# Redesigning a minibinder against a DUF7793 domain-containing protein

The target is a DUF7793 domain-containing protein from Sinomicrobium.

Target sequence: MNTVTACIENSMAYFWISEGILYVKYKAGTFLGLDNARELTAERLRLQREKPYPVFVDMRKVKNIDRAARCYFAREGSILISAMAIYTPSPQTKAIADFYLLTNIPVVPTQLFENKHSAINYLKSFLQPGY

Starting binder: NSKKKMKKVLKLLIDMLKDEKENFKKNGVDEEEIEAFVSDFRKFARKVIKRHLSGEDAEKLIKIIFREIDEFMKEAKEEKRQ

Folding the sequences together gives this model.
């Protein structure tokens, strides 16, 4: 792994790739609706340049994900994601992520982690050679 | 202790309902969507409660939160019809 991208940003999140893992970090107070979810996916895909990546999601500052956004992220919004680790260090973020998984079956391997190191280790098993 | 754990779980679930109420106001959801959320949230609340509590404490909290969910649904439907 010898490529690190510059952090890109939109109004809702930061995105970057480091050591073959794509990171998404949501900004404070974000409510995720369908339109927002589509915009976030479009930005992620631009950064990916048609390559699949395991994705680390830091949603500590997310307020809510509505039903349409949850359905979208679990299916169409998972294009070119090889696996997803959701970082849930607080009871609040864990509850949101648990509700997401209760109401949807993601099309990609998805797990919740309270520890960032554990999340990254999980994602490493999905890395492509040369990353 | 059990009483502190009940308060923490209740606050967590109530905060989620508050956030969803804000979302419903912003996006003007229909009654079918309100009912779908309520159905899903009842299942979720029961699972969360039973993960952290057992016996009479769990059942007591389930009753409390289900009452709050019913009131949430009622209020959301009334606001929609106004």
């Amino acid at each position: 792994m010898n490529t690190v991208t510059a952090c890109i940003e939109n109004s809702m999140a930061y995105f970057w790739i480091s050591e073959g893992i794509l990171y998404v970090k949501y900004k404070a107070g974000t409510f995720l609706g369908l339109d927002n979810a589509r915009e976030l996916t479009a930005e992620r895909l631009r950064l990916q340049r048609e390559k699949p990546y395991p994705v680390f999601v830091d949603m500590r500052k997310v307020k809510n994900i509505d039903r349409a956004a949850r359905c979208y992220f679990a299916r169409e919004g998972s294009i070119l994601i090889s696996a997803m680790a959701i970082y849930t260090p607080s009871p609040q973020t864990k509850a949101i992520a648990d509700f997401y998984l209760l109401t949807n079956i993601p099309v990609v391997p998805t797990q919740l982690f309270e520890n960032k190191h554990s999340a990254i280790n999980y994602l490493k098993s999905f890395l492509q050679p040369g990353y | 202790n059990s009483k502190k754990k009940m308060k923490k779980v209740l606050k967590l679930l109530i905060d989620m309902l508050k956030d969803e109420k804000e979302n419903f106001k912003k996006n003007g959801v229909d009654e079918e969507e309100i009912e779908a959320f309520v159905s899903d949230f009842r299942k979720f609340a029961r699972k969360v409660i039973k993960r952290h509590l057992s016996g009479e404490d769990a059942e007591k909290l389930i009753k409390i939160i289900f009452r709050e969910i019913d009131e949430f649904m009622k209020e959301a439907k009334e606001e929609k019809r106004q």

Every structure and outcome here is a computer prediction, with nothing measured in a lab.

## Aspartate in place of Ala36

How does the binder's second helix fare with an added negative charge?

Result: The predicted effect is negative. Ala36 only grazes the target's Arg67, and although aspartate could pair with arginine, the variant cannot be confidently placed. The starting binder remains the parent sequence.

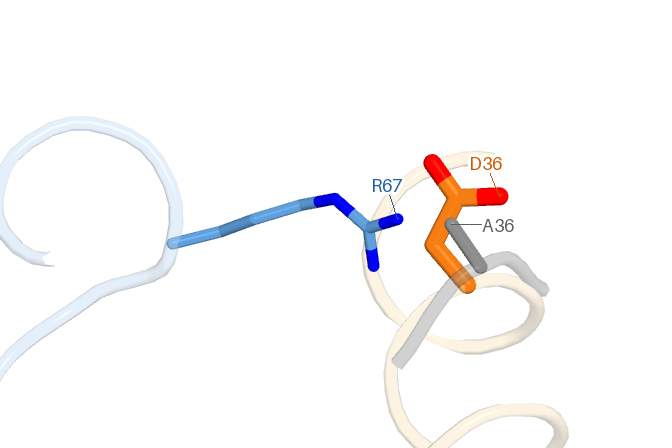
Aspartate (orange) in place of Ala36 (gray), with the target's Arg67 (blue). These views use one predicted model apiece and draw its polar contacts as dashes; the text goes by what most predictions agree on, which may be fewer bonds.

## Glutamine in place of Glu20, valine in place of Ala36

What if the first helix loses a charge and the second gains a branched side chain?

Result: Predicted binding is about the same, so neither replacement is kept. Glutamine preserves Glu20's hydrogen bond to the target's Asn64, suggesting that this bond needs no charge. Valine rests against the target's Arg67.

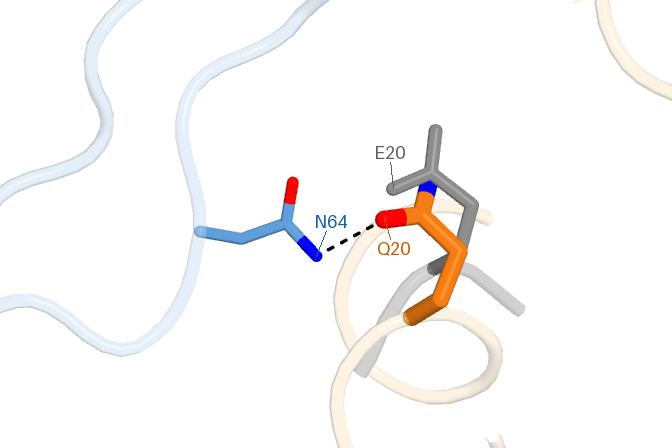
Glutamine in place of Glu20, with the target's Asn64.

## Methionine in place of Glu22, phenylalanine in place of Asn23, tyrosine in place of Phe44

What comes of a greasier first helix and an extra hydroxyl on the second?

Result: Predicted binding is far weaker, with no reliable arrangement of the complex. In the parent sequence, Glu22 lies against the target's Phe31, Asn23 skims its Asn64 and Asp66, and Phe44 nestles among its Ala95, Asp98, Phe99 and Leu102. That largely nonpolar patch may disfavor a hydroxyl, but any of the replacements could be responsible.

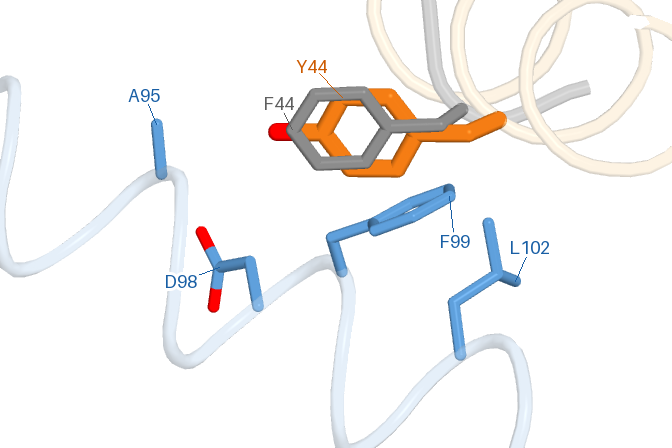
Tyrosine in place of Phe44, with the target's Ala95, Asp98, Phe99 and Leu102.

## Tryptophan in place of Glu22 and Lys26, lysine in place of Asn23

How do larger side chains on the first helix fare against the target's loops?

Result: The predicted effect is strongly negative. In the parent sequence, Glu22 meets the target's Phe31, while Lys26 and Asn23 only brush the loops. The variant has no dependable placement, perhaps because the tryptophans crowd this edge.

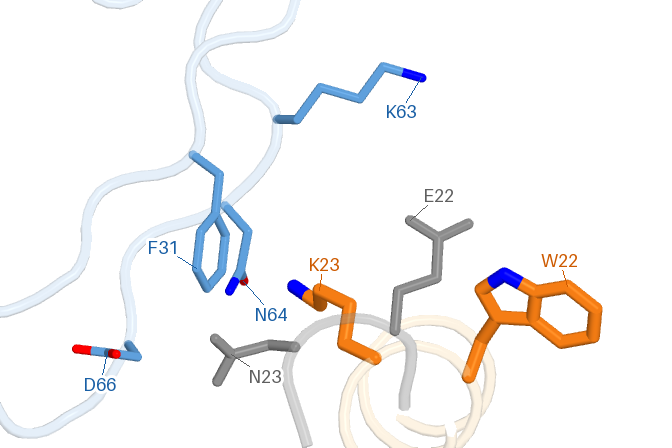
Lysine in place of Asn23 and tryptophan in place of Glu22, with the target's Phe31, Lys63, Asn64 and Asp66.

## Serine in place of Glu20, alanine in place of Phe37

What happens when side chains shrink on both helices?

Result: Much weaker binding is predicted, and the binder's position becomes uncertain. Serine may be too short for Glu20's hydrogen bond to the target's Asn64, and alanine lacks the ring that meets the target's Phe99. Either loss could matter.

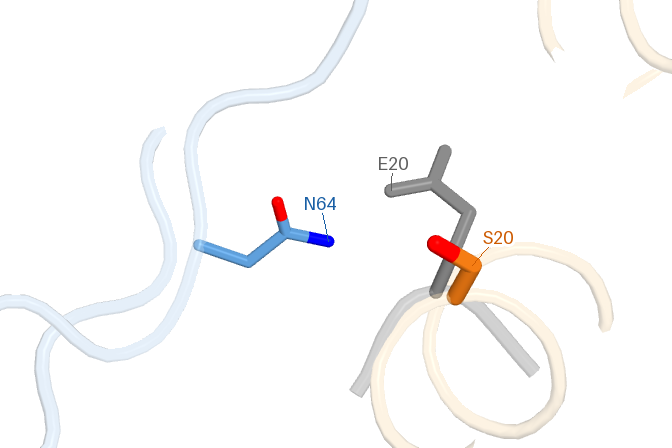
Serine in place of Glu20, overlaid on the parent's pose, with the target's Asn64.

## Asparagine in place of Asp19, arginine in place of Lys26

What do two conservative replacements on the first helix do?

Result: The predicted effect is positive, and this variant becomes the parent sequence. Asp19's salt bridge to the target's Lys63 gives way to a hydrogen bond with that residue's backbone, while Asn19's own backbone bonds to the target's Asn64. Arg26 settles against the target's Phe31, which lysine hardly reaches. The gain could come from either replacement.

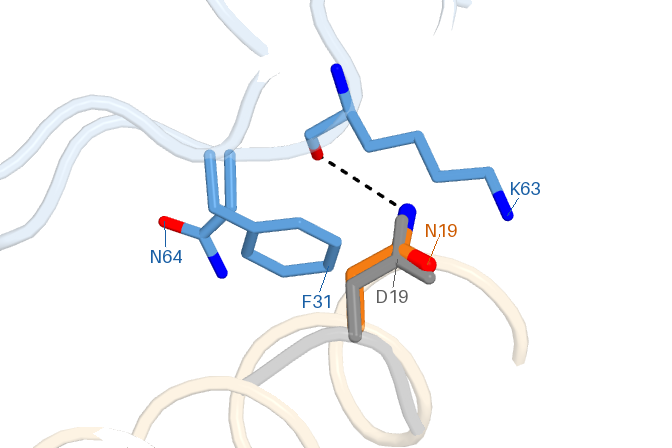
Asparagine in place of Asp19, with the target's Phe31, Lys63 and Asn64.

## Tyrosine in place of Asp40

Does an aromatic ring suit the middle of the second helix?

Result: Predicted binding is far weaker, with no trustworthy pose. In the parent sequence, Asp40 forms a salt bridge with the target's Arg67 and sits against its Phe99 and Thr103. Tyrosine removes the charge and may not fit.

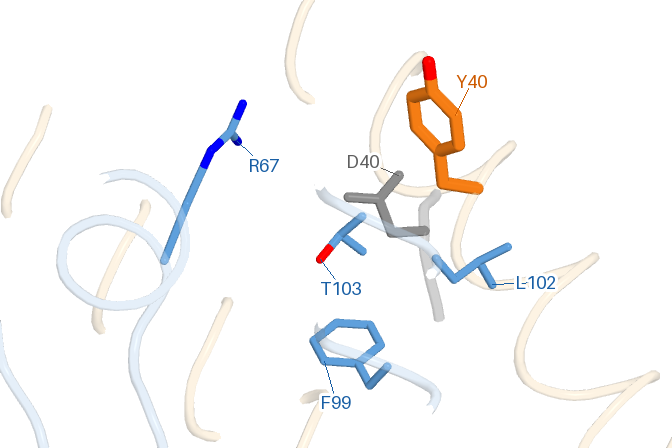
Tyrosine in place of Asp40, with the target's Arg67, Phe99, Leu102 and Thr103.

## Serine in place of Asp40

What about a small polar side chain at the same position?

Result: Again the predicted effect is strongly negative and the placement uncertain. Bulk cannot explain this loss, so aspartate's charge or particular shape probably matters beside the target's Arg67.

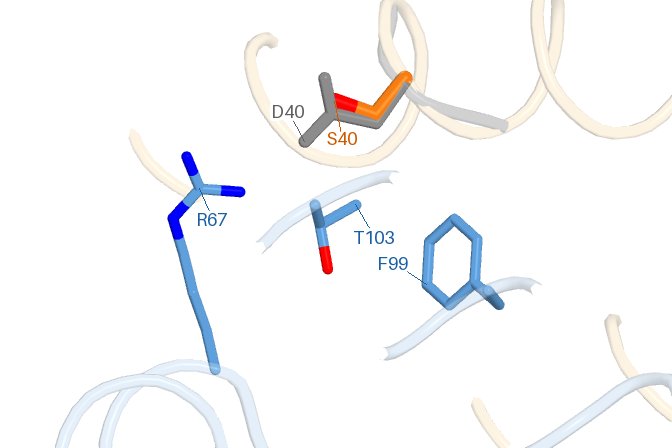
Serine in place of Asp40, overlaid on the parent's pose, with the target's Arg67, Phe99 and Thr103.

## Methionine in place of Asn19, glutamate in place of Asp40

What if position 19 turns nonpolar and the acid at position 40 lengthens?

Result: The variant is predicted to bind much more weakly and finds no convincing position. Methionine's side chain cannot reproduce Asn19's hydrogen bond to the backbone of the target's Lys63. Glutamate keeps the charge but may misplace it, though the two effects cannot be separated.

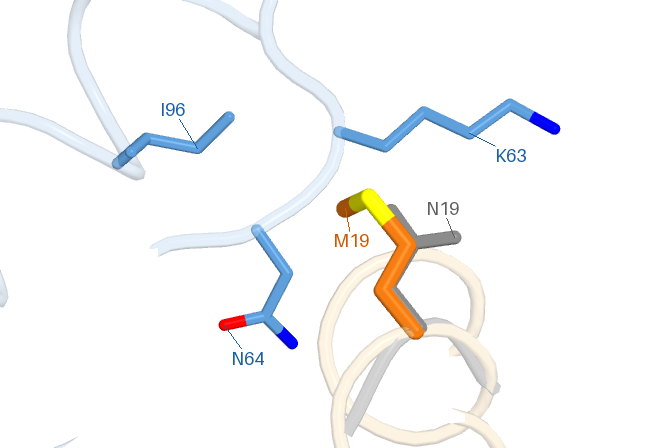
Methionine in place of Asn19, overlaid on the parent's pose, with the target's Lys63, Asn64 and Ile96.

## Isoleucine in place of Ala36

How does a larger hydrocarbon side chain fare on the second helix?

Result: Predicted binding is far stronger, and isoleucine joins the parent sequence. It presses against the target's Arg67, which alanine scarcely reaches. The binder's Glu33 also gains a salt bridge to that arginine, and its Asn19 now leans on the target's Lys63. Isoleucine may steady the arginine. Valine makes a similar contact without a net gain, but it is smaller and comes in a different sequence.

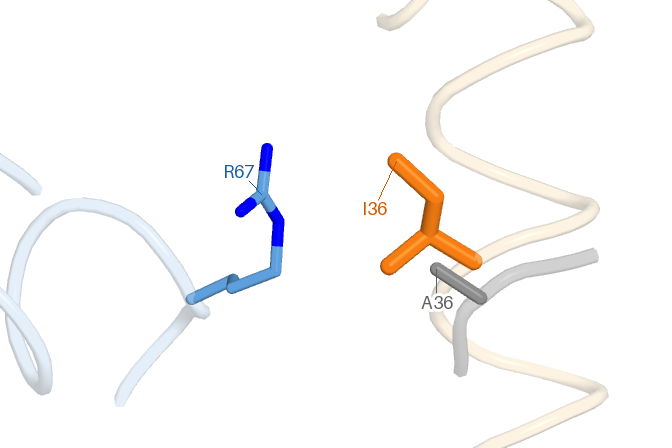
Isoleucine in place of Ala36, with the target's Arg67.

## Glutamate in place of Lys4

Does reversing a charge near the start of the first helix matter?

Result: The predicted effect is roughly neutral, and the replacement is not kept. Neither side chain touches the target consistently. The binder's Lys47 loses contact with the target's Leu102, apparently at little cost.

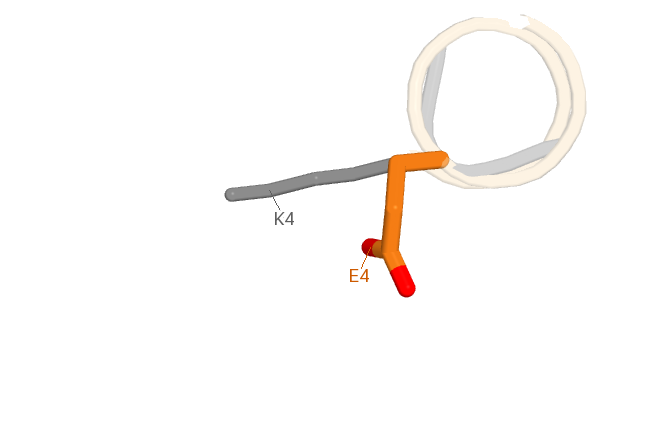
Glutamate in place of Lys4, with no target residue near enough to draw.

## Arginine in place of Glu22

What does reversing a charge farther along that helix do?

Result: Far weaker binding is predicted. Glu22 rests on the target's Phe31, whereas arginine finds no lasting partner. The binder's Asn27 picks up that ring, but its Arg26 lets go, and its Asn19 loses its hold on the target's Lys63. Repulsion between Arg22 and Arg26, one turn apart, may unsettle this region.

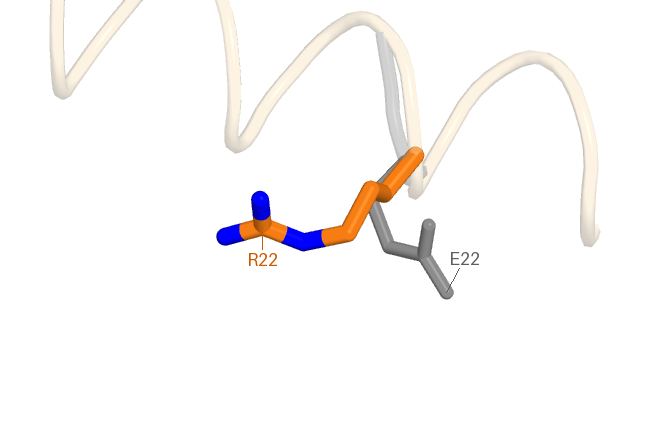
Arginine in place of Glu22, with the parent overlaid on the new pose and no target residue near enough to draw.

## Arginine in place of Glu33

How does the second helix take a charge reversal?

Result: The predicted effect is strongly negative, leaving no reliable pose. Glu33's salt bridge to the target's Arg67 becomes impossible, and the two arginines probably repel each other.

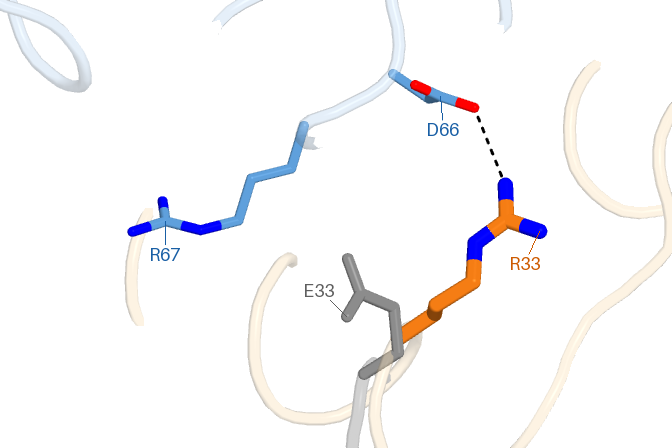
Arginine in place of Glu33, with the target's Asp66 and Arg67.

## Valine in place of Leu12 and Lys80, asparagine in place of Asp15

What follows from changing the first and third helices together?

Result: Predicted binding is stronger, and all three replacements enter the parent sequence. Asp15 has no consistent contact, but Asn15 touches and hydrogen-bonds to the target's Gln92. Val12 retains leucine's contacts with the target's Pro91 and Gln92 but not its Ala95. Position 80 stays out of the interface, and the binder's Lys47 leaves the target's Leu102. The new hydrogen bond is a plausible cause, though no variant isolates it.

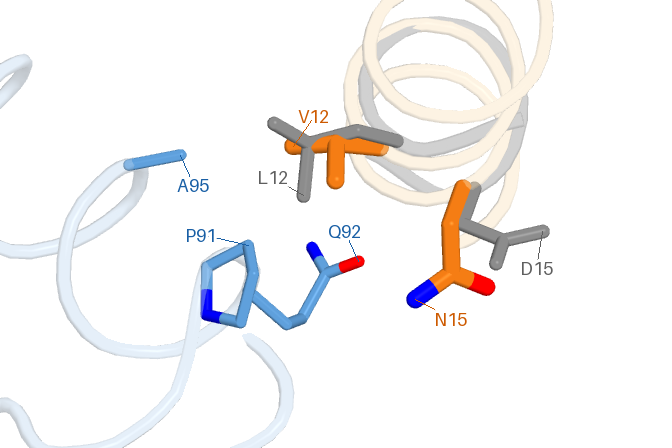
Valine in place of Leu12 and asparagine in place of Asp15, with the target's Pro91, Gln92 and Ala95.

## Tyrosine in place of Arg26, leucine in place of Asp40

Do uncharged side chains suit the binder positions facing the target's Phe31 and Phe99?

Result: The predicted effect is heavily negative, and the complex is poorly defined. Arg26 meets the target's Phe31 in the parent sequence, and Asp40 its Phe99 and Thr103. Asp40 no longer shows a salt bridge at this stage, so the contacts do not readily explain the loss.

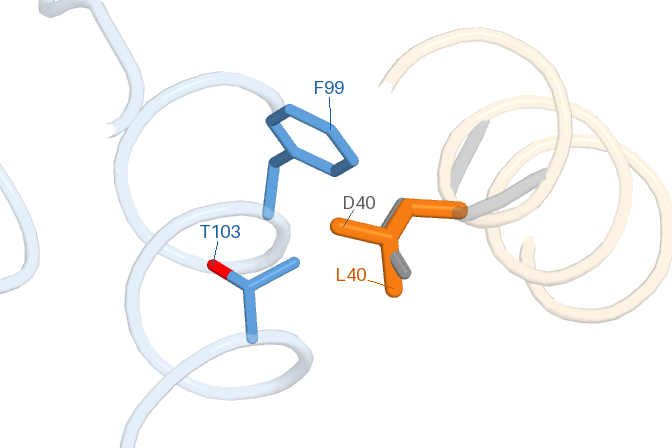
Leucine in place of Asp40, overlaid on the parent's pose, with the target's Phe99 and Thr103.

## Tryptophan in place of Asn27, isoleucine in place of Glu33, arginine in place of Phe41

What if two polar positions turn hydrophobic and an aromatic one turns charged?

Result: Predicted binding is much weaker, with no credible placement. Asn27, on the first helix, only skims the target's Gly33 and Asp66. The second-helix replacements seem likelier causes, since they remove the salt bridge to the target's Arg67 and a ring lying against its Phe99.

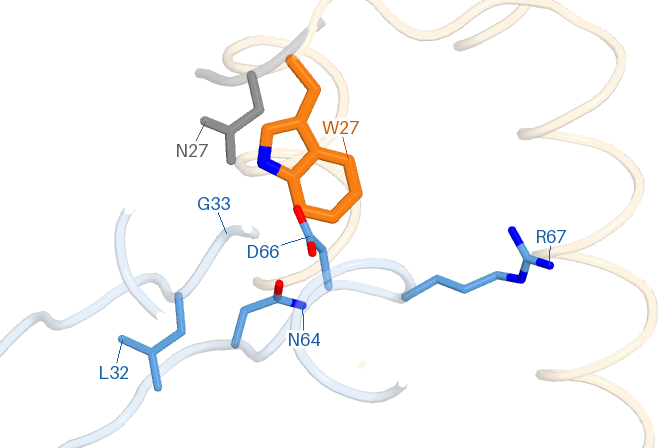
Tryptophan in place of Asn27, overlaid on the parent's pose, with the target's Leu32, Gly33, Asn64, Asp66 and Arg67.

## Methionine in place of Asp40, tyrosine in place of Phe44, asparagine in place of Arg51

How does the second helix fare with two fewer charges and an added hydroxyl?

Result: The predicted effect is strongly negative, and the binder's position is unresolved. Asp40 and Phe44 both meet the target's Phe99 in the parent sequence. Replacing Arg51 removes a like charge near the target's Lys94, but also a salt bridge to its Asp98. No single replacement can be blamed.

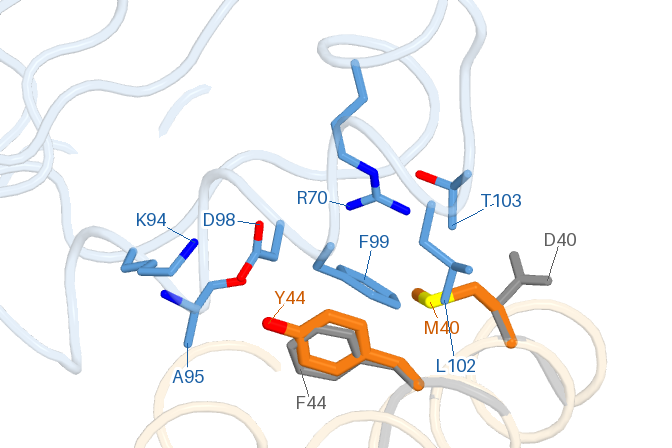
Tyrosine in place of Phe44 and methionine in place of Asp40, overlaid on the parent's pose, with the target's Arg70, Lys94, Ala95, Asp98, Phe99, Leu102 and Thr103.

## What this target wants from a binder

The best design carries Val12, Asn15, Asn19, Arg26, Ile36 and Val80. Its predicted binding is far stronger than the starting binder's, and its interface is modelled with confidence.

Final binder: NSKKKMKKVLKVLINMLKNEKENFKRNGVDEEEIEIFVSDFRKFARKVIKRHLSGEDAEKLIKIIFREIDEFMKEAKEEVRQ

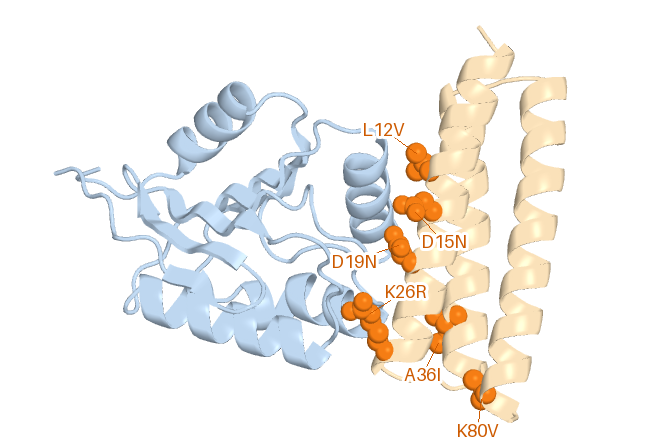
The final complex, with the target pale blue, the binder pale orange and the side chains that differ from the start as orange spheres.

The predictions favor a nonpolar core of binder residues Met16, Phe37, Phe41 and Phe44 around the target's Phe99, although none is varied alone. Beside it they favor aspartate at position 40, where every variant with another residue fares far worse. The target's Arg67 appears to want a large branched hydrocarbon at binder position 36 and an acid at position 33.

Along the first helix, the predictions favor hydrogen-bonding side chains: Asn15, Asn19 and Glu20 face the target's Gln92, Lys63 backbone and Asn64 respectively. They also favor Glu22 and Arg26 against the target's Phe31.

They disfavor arginine at binder positions 22 and 33 and aspartate at 36. On the less direct evidence of combined replacements, they also disfavor altering the core phenylalanines or adding large rings opposite the target's loops.